A binder to this site on a Bacillota glutaredoxin had to accommodate a mixed surface, in which flexible methionines and loop backbone lay between a cysteine-containing segment and a helix rich in basic residues. All structures and binding effects described here were computed, and none should be taken as an experimental result.

Target sequence: MKDVVIYTSDGCQYCHAAKDYMDENNVKYTEKNISQDQEARKELMKKGHMGVPVTIIGDEEIVGFDQAKLKEALGL

Starting antibody Fv: VH: QVKLQQSGAEFVKAGASVKLSCKTSGYTFTDGAMHWVKQSPGQGLEWIGEIFPANGKTNYNQKFKGKATLTVDKSSSTAYMHLNSLTSEDSAVYYCTSLYDEDYSWGQGTTVTVSS VL: DIELTQSPLSLPVSLGDQASISCTSSQSIDYYESLMSLHWYLQKPGQSPKLLIYTISNRASGVPDRFSGSGSGTDFTLKISRVEAADLGIYFCSQYYLTHLTFGGGTKLEIK

The predicted pose of the binder on its target:
């Protein structure tokens, strides 16, 4: 299993959708909430992203809740 | 207090190039994102592109690919935009605008005037 | 890419009038929350644009409460309950989506 990190924010409906999809498929992930963690916010901006969710799977970065890309990257 | 100070007006001949600068202060330059925007006389705002100073990643409006090149100098907290092969259609005011930690600041604008 | 269409292009008013400006997005932004999601700017004559409303409805620091933003999906509105001379200028909406920033064409608020 590749390491999975998801960047989220408070009240982000699409972040909830991405997490729900991963939970439904028994995927373990680390959540970094940029509303609660200023260093996570800085990490996101330093990676060149202007919003959430962003899901990092190994070397792959998935912007938004793109279920087709998530499925492919997770090997589901 | 966040401040974006842009370089002075440019008066150049068609076919030349210019390099515009945007010096920042009042925030950590690598924590933000820098955007460049064109405003032609009597016209609206046209996004040129963005650069993330931390890693140099850029995204461009397709219309400006090949025209504009965005760079940064982290040691001076300065963003640059190079415009090549200038024509009269490039005559405009160019703004830098910075997003950092949800703040939005604009530079004062740099006027570029291209003569034949 | 997203296109933003503003209406009207010119809005002549008398001081004290209520004003309403529309911004319509060519597509809904349904799976991504942007840090620059649907903003409004005011550009006064001879000045750079200044942030007025961020994220549809939040007033930027120092913006009076006679300004309000609303909308959802593809349709967004800026309202000014009572126009003052300081409100005259050009209003722009903007939207960041994925890797691209887009501005509306602008609405000039001017005296009749």
């Amino acid at each position: 299993m590749k390491d999975v990190v998801i960047y989220t924010s408070d009240g982000c409906q699409y972040c909830h959708a991405a997490k729900d999809y991963m939970d439904e498929n028994n995927v373990k992930y680390t959540e970094k909430n940029i509303s609660q963690d200023q260093e996570a916010r800085k990490e996101l901006m330093k990676k060149g992203h202007m919003g959430v969710p962003v899901t990092i799977i190994g070397d792959e970065e998935i912007v938004g809740f793109d279920q087709a890309k998530l499925k492919e990257a997770l090997g589901l | 207090q966040v401040k974006l100070q842009q370089s002075g007006a440019e008066f150049v001949k068609a076919g030349a190039s210019v390099k515009l600068s945007c010096k920042t202060s009042g925030y950590t330059f690598t924590d933000g994102a820098m955007h460049w925007v064109k405003q032609s006389p009597g016209q609206g705002l046209e996004w040129i592109g963005e650069i993330f100073p931390a890693n140099g990643k850029t995204n461009y409006n397709q219309k400006f690919k090949g025209k504009a090149t965005l760079t940064v100098d982290k040691s001076s907290s300065t963003a640059y935009m190079h415009l090549n092969s200038l024509t009269s259609e490039d005559s405009a005011v160019y703004y830098c605008t910075s997003l950092y930690d949800e703040d939005y600041s604009w530079g004062q604008g740099t006027t570029v005037t291209v003569s034949s | 890419d997203i296109e933003l269409t503003q209406s009207p292009l010119s809005l002549p008013v008398s001081l004290g009038d209520q004003a309403s400006i529309s911004c319509t997005s060519s597509q809904s932004i349904d799976y991504y929350e942007s840090l620059m999601s649907l903003h409004w700017y005011l550009q006064k004559p001879g000045q750079s644009p200044k942030l007025l409303i961020y994220t549809i409805s939040n007033r930027a620091s120092g913006v009076p409460d006679r300004f309000s933003g609303s909308g959802s999906g593809t349709d967004f509105t800026l309202k000014i309950s009572r126009v003052e001379a300081a409100d005259l200028g050009i209003y722009f909406c903007s939207q960041y989506y994925l890797t691209h920033l887009t501005f509306g064409g602008g609405t000039k608020l001017e005296i009749k």

Numbering is sequential along each chain. Binder residues carry the prefix VH or VL, and unprefixed residues belong to the target. Initially, VH CDR residues met R41, K42 and K46, CDR-L1 lay along Y14 and V52, and both chains surrounded M50. A script applied each set of substitutions to the baseline, the best design up to that point.

## Trial 1

In terms of predicted binding, VH F52W/D101E with VL D30G/S34R was a large step backward. VH F52 had rested against G48 and M50, VH D101 had paired with R41, and VL D30 had hydrogen-bonded to Y14. The variant could not be placed reliably, but tryptophan and arginine may have crowded the M50 loop.

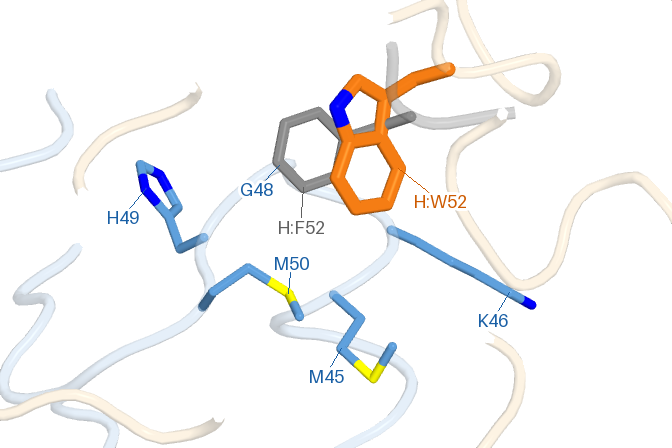
VH F52W is shown near M45, G48 and M50, with the old side chain gray, the new one orange and target residues blue. Dashes in these pictures mark polar contacts in a single prediction; the text follows the consensus of the predictions, so the two can differ.

## Trial 2

With VH F52Y/N55P and VL Y31F/L35Y, recognition of the target was predicted to deteriorate. VH N55 had hydrogen-bonded to the K46 backbone, and VL L35 had lain against I34 and M50. The new pose was uncertain. Proline could not donate that hydrogen bond, and the added tyrosine hydroxyls may have suited their nonpolar neighbours poorly.

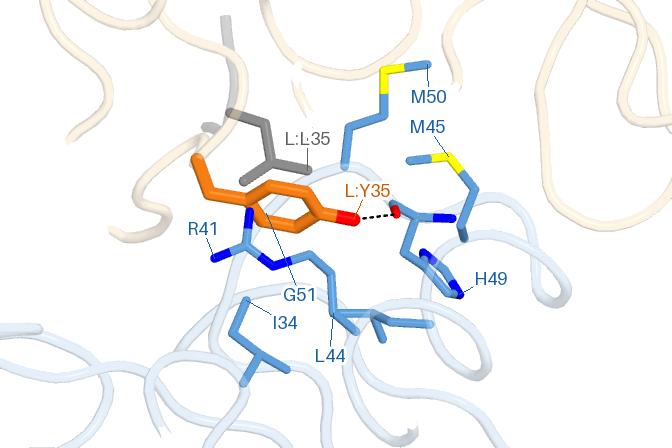
VL L35Y is shown with I34, R41 and M50.

## Trial 3

For the variant combining VH E50Q with VL E33G/M36T, computed affinity rose sharply, and it became the baseline. VL G33 gave up the glutamate's packing against C12 and Y14 but kept the backbone hydrogen bond to V52. VL T36 retained contact with M50, which VH Q50 still only grazed.

Elsewhere, VL D30 gained a backbone hydrogen bond to Q13, VH F52 reached M45, and VH K57 paired with E61, while the salt bridges from VH D31 to K42 and VH D101 to R41 were lost. Glycine may have let CDR-L1 settle differently, and removing two carboxylates may have eased desolvation, but no substitution was tested alone.

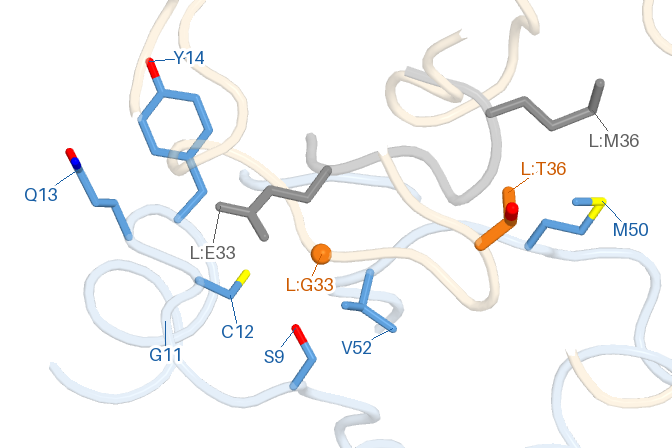
VL E33G/M36T is shown with C12, Y14, M50 and V52.

## Trial 4

VH T30L/G32A/A33S was predicted to be strongly detrimental to binding. In CDR-H1, VH A33 had contacted M50, while VH T30 and VH G32 had only skirted K46 and M45, respectively. No dependable pose emerged. A hydroxyl beside methionine, or the loss of glycine's backbone freedom, could have contributed.

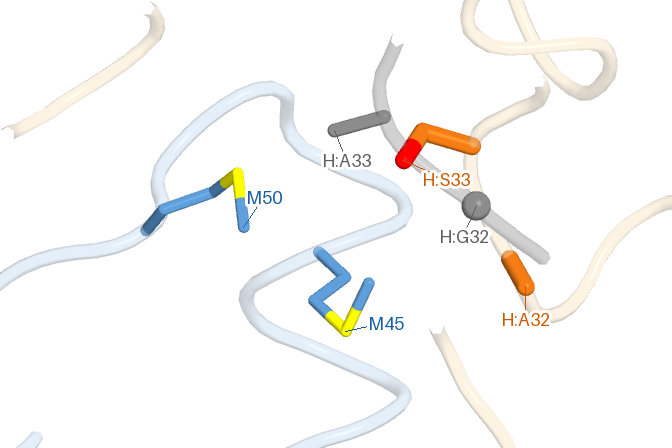
VH G32A/A33S is shown with M45 and M50.

## Trial 5

Against the baseline, VH L99V with VL G33T/L35T/Y96H greatly lowered modelled affinity. VH L99, VL L35 and VL Y96 had all touched M50, with VL L35 also reaching I34, R41, L44 and M45. Although the new geometry was unresolved, shorter or more polar side chains probably thinned this hydrophobic cover.

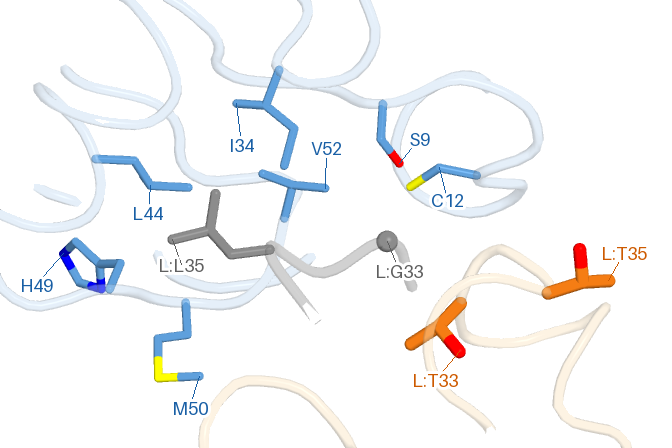
VL G33T/L35T is overlaid on the earlier pose near I34, M50 and V52.

## Trial 6

For expected binding, VH K57Y with VL Y32S/Y96Q/L98H was a major setback. VH K57 had paired with E61, VL Y32 had leaned on Y14 and P53, VL Y96 on M50, and VL L98 on V63 and G64. The complex was poorly defined, plausibly because three packing residues became more polar while a charge pair was removed.

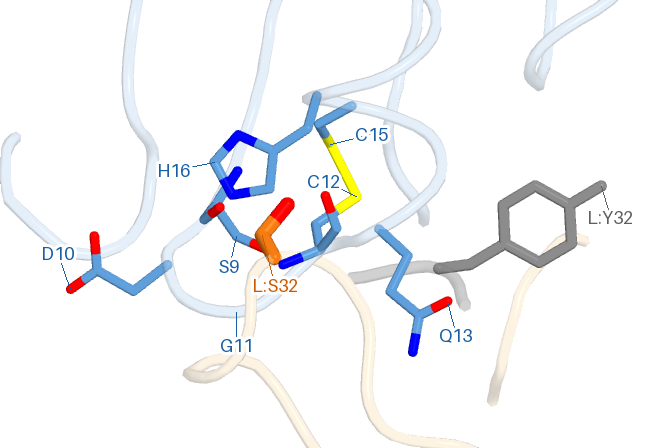
VL Y32S is overlaid on the earlier pose near G11, C12 and Q13.

## Trial 7

Once VH A33K/E102T and VL T36I/L98I were introduced, predicted recognition deteriorated severely. VH A33 and VL T36 had bordered M50, VL L98 had met V63 and G64, and VH E102 had scarcely reached R41. A long, charged lysine beside M50 was a plausible liability, though no reliable pose was available to show it.

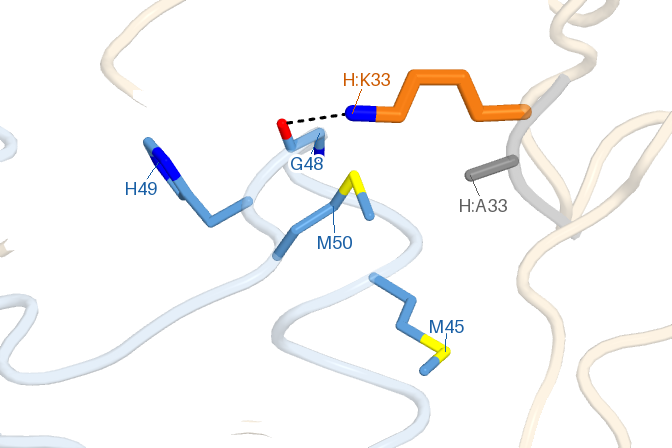
VH A33K is shown with M45, H49 and M50.

## Trial 8

For VH D31L with VL D30L/Y31T/Y32V, computed affinity fell steeply. VH D31 had formed a salt bridge with K46. The three VL residues had lain along Q13 and Y14, with VL D30 and VL Y31 bonded to them backbone to backbone. The variant's placement was uncertain, and losing the charge pair and both aromatic rings may have loosened both patches.

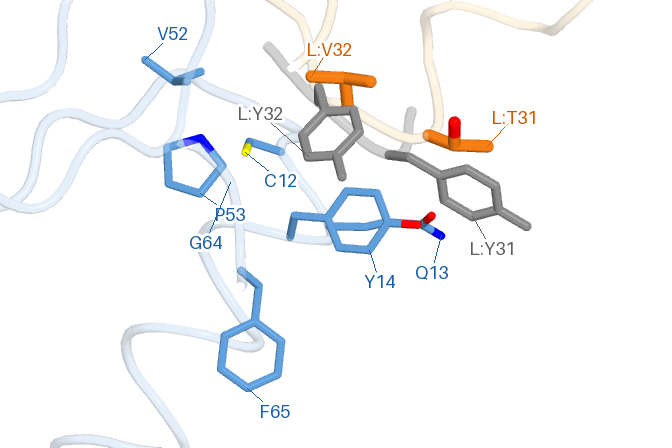
VL Y31T/Y32V is shown with Q13, Y14 and P53.

## Trial 9

VL S34D/L35A/T99S was expected to be highly detrimental to binding. VL S34 had hydrogen-bonded to the M50 backbone, VL L35 had filled the space between I34 and M50, and VL T99 had just brushed V63. No trustworthy pose was obtained, but alanine likely left a gap, and aspartate would be a poor partner for a backbone carbonyl.

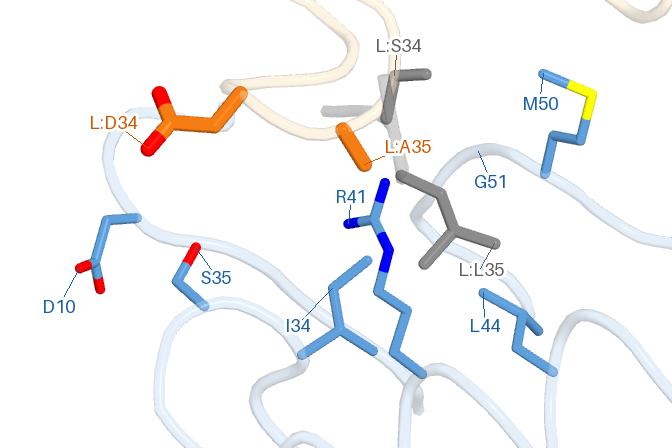
VL S34D/L35A is shown with I34, R41 and M50.

## Trial 10

Relative to the baseline, VH N55V/E102Y with VL L35F/T36P raised predicted affinity, and all four substitutions were carried forward. VL F35 lay against I34, S35 and R41, without the leucine's contacts to L44, M45 and M50. VH V55 lost the asparagine's hydrogen bond to the K47 backbone, and neither VH Y102 nor VL P36 touched the target consistently.

VH D31 regained its salt bridge to K42, and VH K57 exchanged its pairing with E61 for a hydrogen bond to the G48 backbone. VL Y32 left P53, and VL S34 lost its bond to M50. The phenyl ring may have suited I34 and the aliphatic stem of R41, and proline may have stiffened CDR-L1, but these mixed changes did not clearly explain the gain.

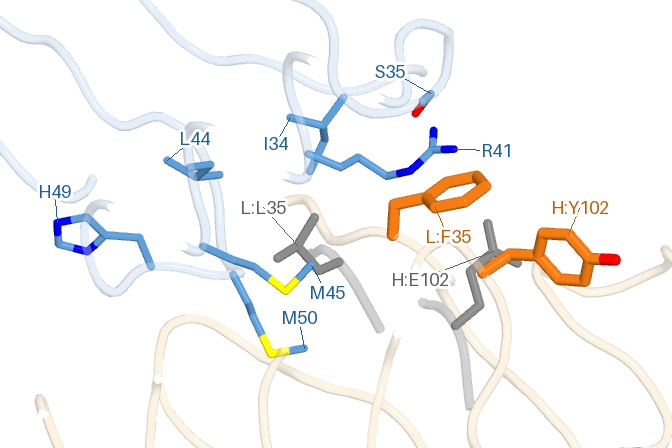
VL L35F and VH E102Y are shown with I34, S35 and R41.

## Trial 11

In terms of modelled binding, VH T30L with VL Y32H/Y96D was a large step backward. VH T30 had been marginal to K46, whereas VL Y32 had contacted Y14 and VL Y96 had contacted M50. The pose was indeterminate, but replacing an aromatic ring with a carboxylate beside methionine was probably costly.

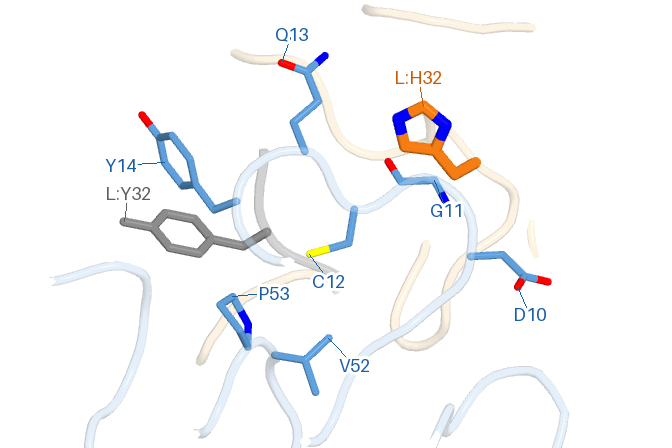
VL Y32H is overlaid on the earlier pose near Q13, Y14 and P53.

## Trial 12

With VH L99I/Y100R and VL Y32L, recognition was predicted to deteriorate greatly. VH I99 still met M50 and VL L32 still met Y14, but VH R100 lost the tyrosine's contact with K42, perhaps through charge repulsion. VL D30 also disengaged from Q13, and VH K57 lost a hydrogen bond to H49. A new contact between VL P36 and M50 evidently did not compensate.

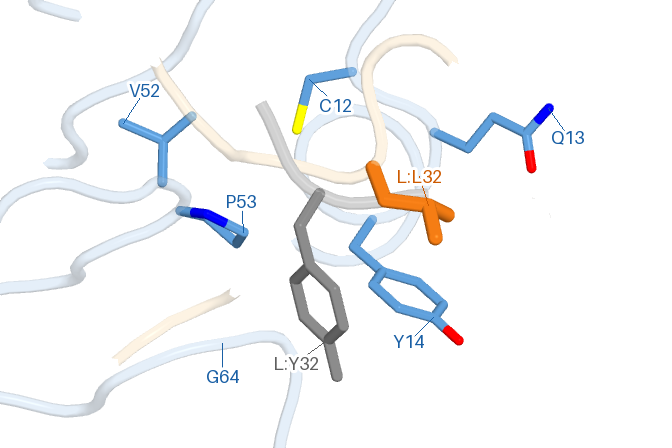
VL Y32L is shown with Q13, Y14 and P53.

## Trial 13

For VH F52Y with VL Y31G/G33F, expected affinity fell far below the baseline. VH F52 had spanned M45, G48, H49 and M50, while VL Y31 and VL G33 had made backbone hydrogen bonds to Y14 and V52. No clear binding mode resulted. Removing one ring from CDR-L1 and adding another at the glycine may have disrupted that pairing.

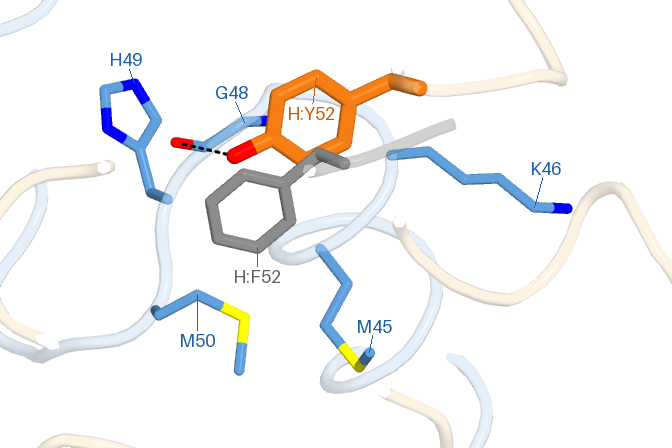
VH F52Y is shown with M45, G48, H49 and M50.

## Trial 14

VL Y32H/G33D/F35P was computed to be strongly detrimental to binding. VL H32 stayed against Y14, but VL D33 lost the backbone hydrogen bond to V52, and VL P35 left I34, S35 and R41 to graze S9 and D10. The backbone bonds to Q13 and Y14 also disappeared, suggesting that CDR-L1 had slipped out of register, although VH L99 gained contact with M45.

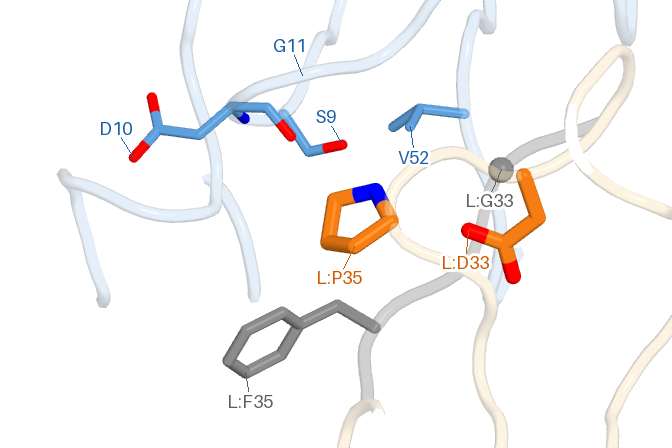
VL G33D/F35P is shown near S9, D10 and V52, with the old binder overlaid on the new pose.

## Trial 15

Compared with the baseline, VH H35R/A54R/D101W with VL Y32F lowered predicted affinity substantially. VH H35 had contacted M50, VH A54 had contacted K46, VH D101 had paired with R41, and VL Y32 had met Y14. The new arrangement was uncertain, but adding two arginines and removing an acid probably worked against the basic helix.

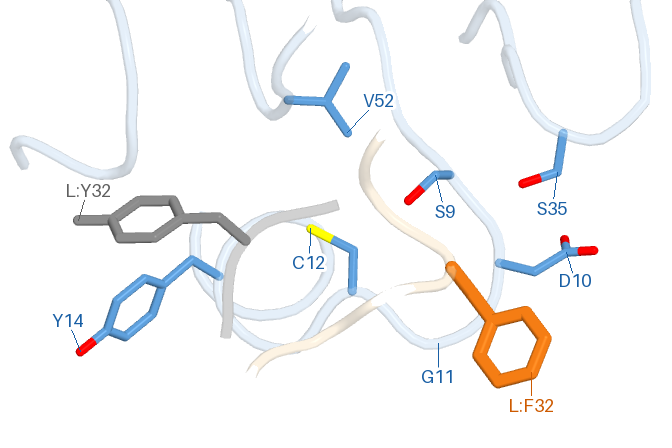
VL Y32F is overlaid on the earlier pose near C12, Y14 and V52.

## Trial 16

For computed binding, VH F52Y/K57S/D101E with VL Y32F was a major setback. Serine was probably too short to reproduce the hydrogen bonds from VH K57 to G48 and H49. The other substitutions were conservative, yet altered residues facing M50, R41 and Y14. Without a reliable pose, their contributions remained unexplained.

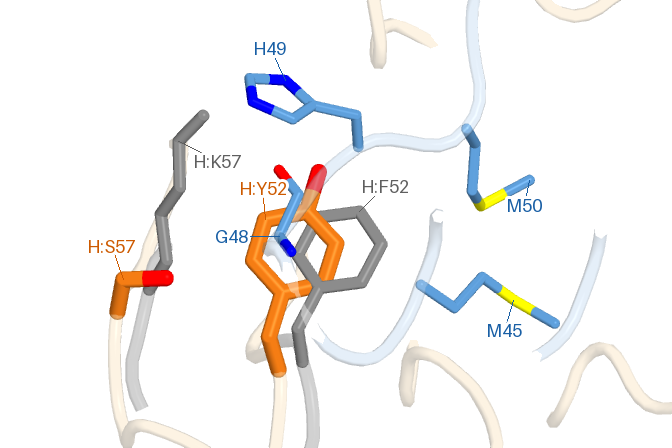
VH F52Y/K57S is overlaid on the earlier pose near G48, H49 and M50.

## The resulting design

The best design came from trial 10 and carried VH E50Q/N55V/E102Y and VL E33G/L35F/M36P. It was predicted to bind far better than the starting Fv, through a confidently modelled interface.

Final sequence: VH: QVKLQQSGAEFVKAGASVKLSCKTSGYTFTDGAMHWVKQSPGQGLEWIGQIFPAVGKTNYNQKFKGKATLTVDKSSSTAYMHLNSLTSEDSAVYYCTSLYDYDYSWGQGTTVTVSS VL: DIELTQSPLSLPVSLGDQASISCTSSQSIDYYGSFPSLHWYLQKPGQSPKLLIYTISNRASGVPDRFSGSGSGTDFTLKISRVEAADLGIYFCSQYYLTHLTFGGGTKLEIK

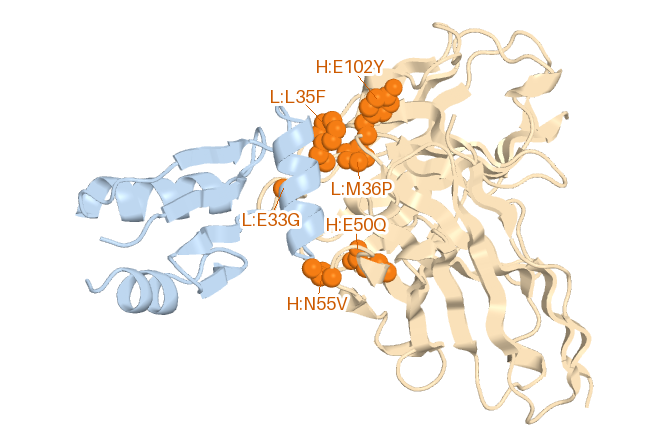
The final complex is shown with the target pale blue, the binder pale orange and side chains that differ from the start as orange spheres.

The predictions favoured a CDR-L1 whose backbone paired with Q13, Y14 and V52, with VL Y31 and VL Y32 against Y14 and glycine at VL position 33. VL position 35 suited a large nonpolar side chain, either leucine or, in the best design, phenylalanine. Around M50, they favoured a close, uncharged enclosure of VH A33, VH H35, VH F52, VH L99 and VL Y96. The basic helix was met by acids, VH D31 at K42 and K46 and VH D101 at R41, while VH K57 hydrogen-bonded to G48 and H49.

Because substitutions always came in groups, the liabilities were inferred rather than isolated. The predictions disfavoured sets that introduced charge beside M50, added arginine near the basic helix, enlarged VH F52 or VL G33, replaced the CDR-L1 tyrosines, or put a small or hydroxyl-bearing residue at VL position 35.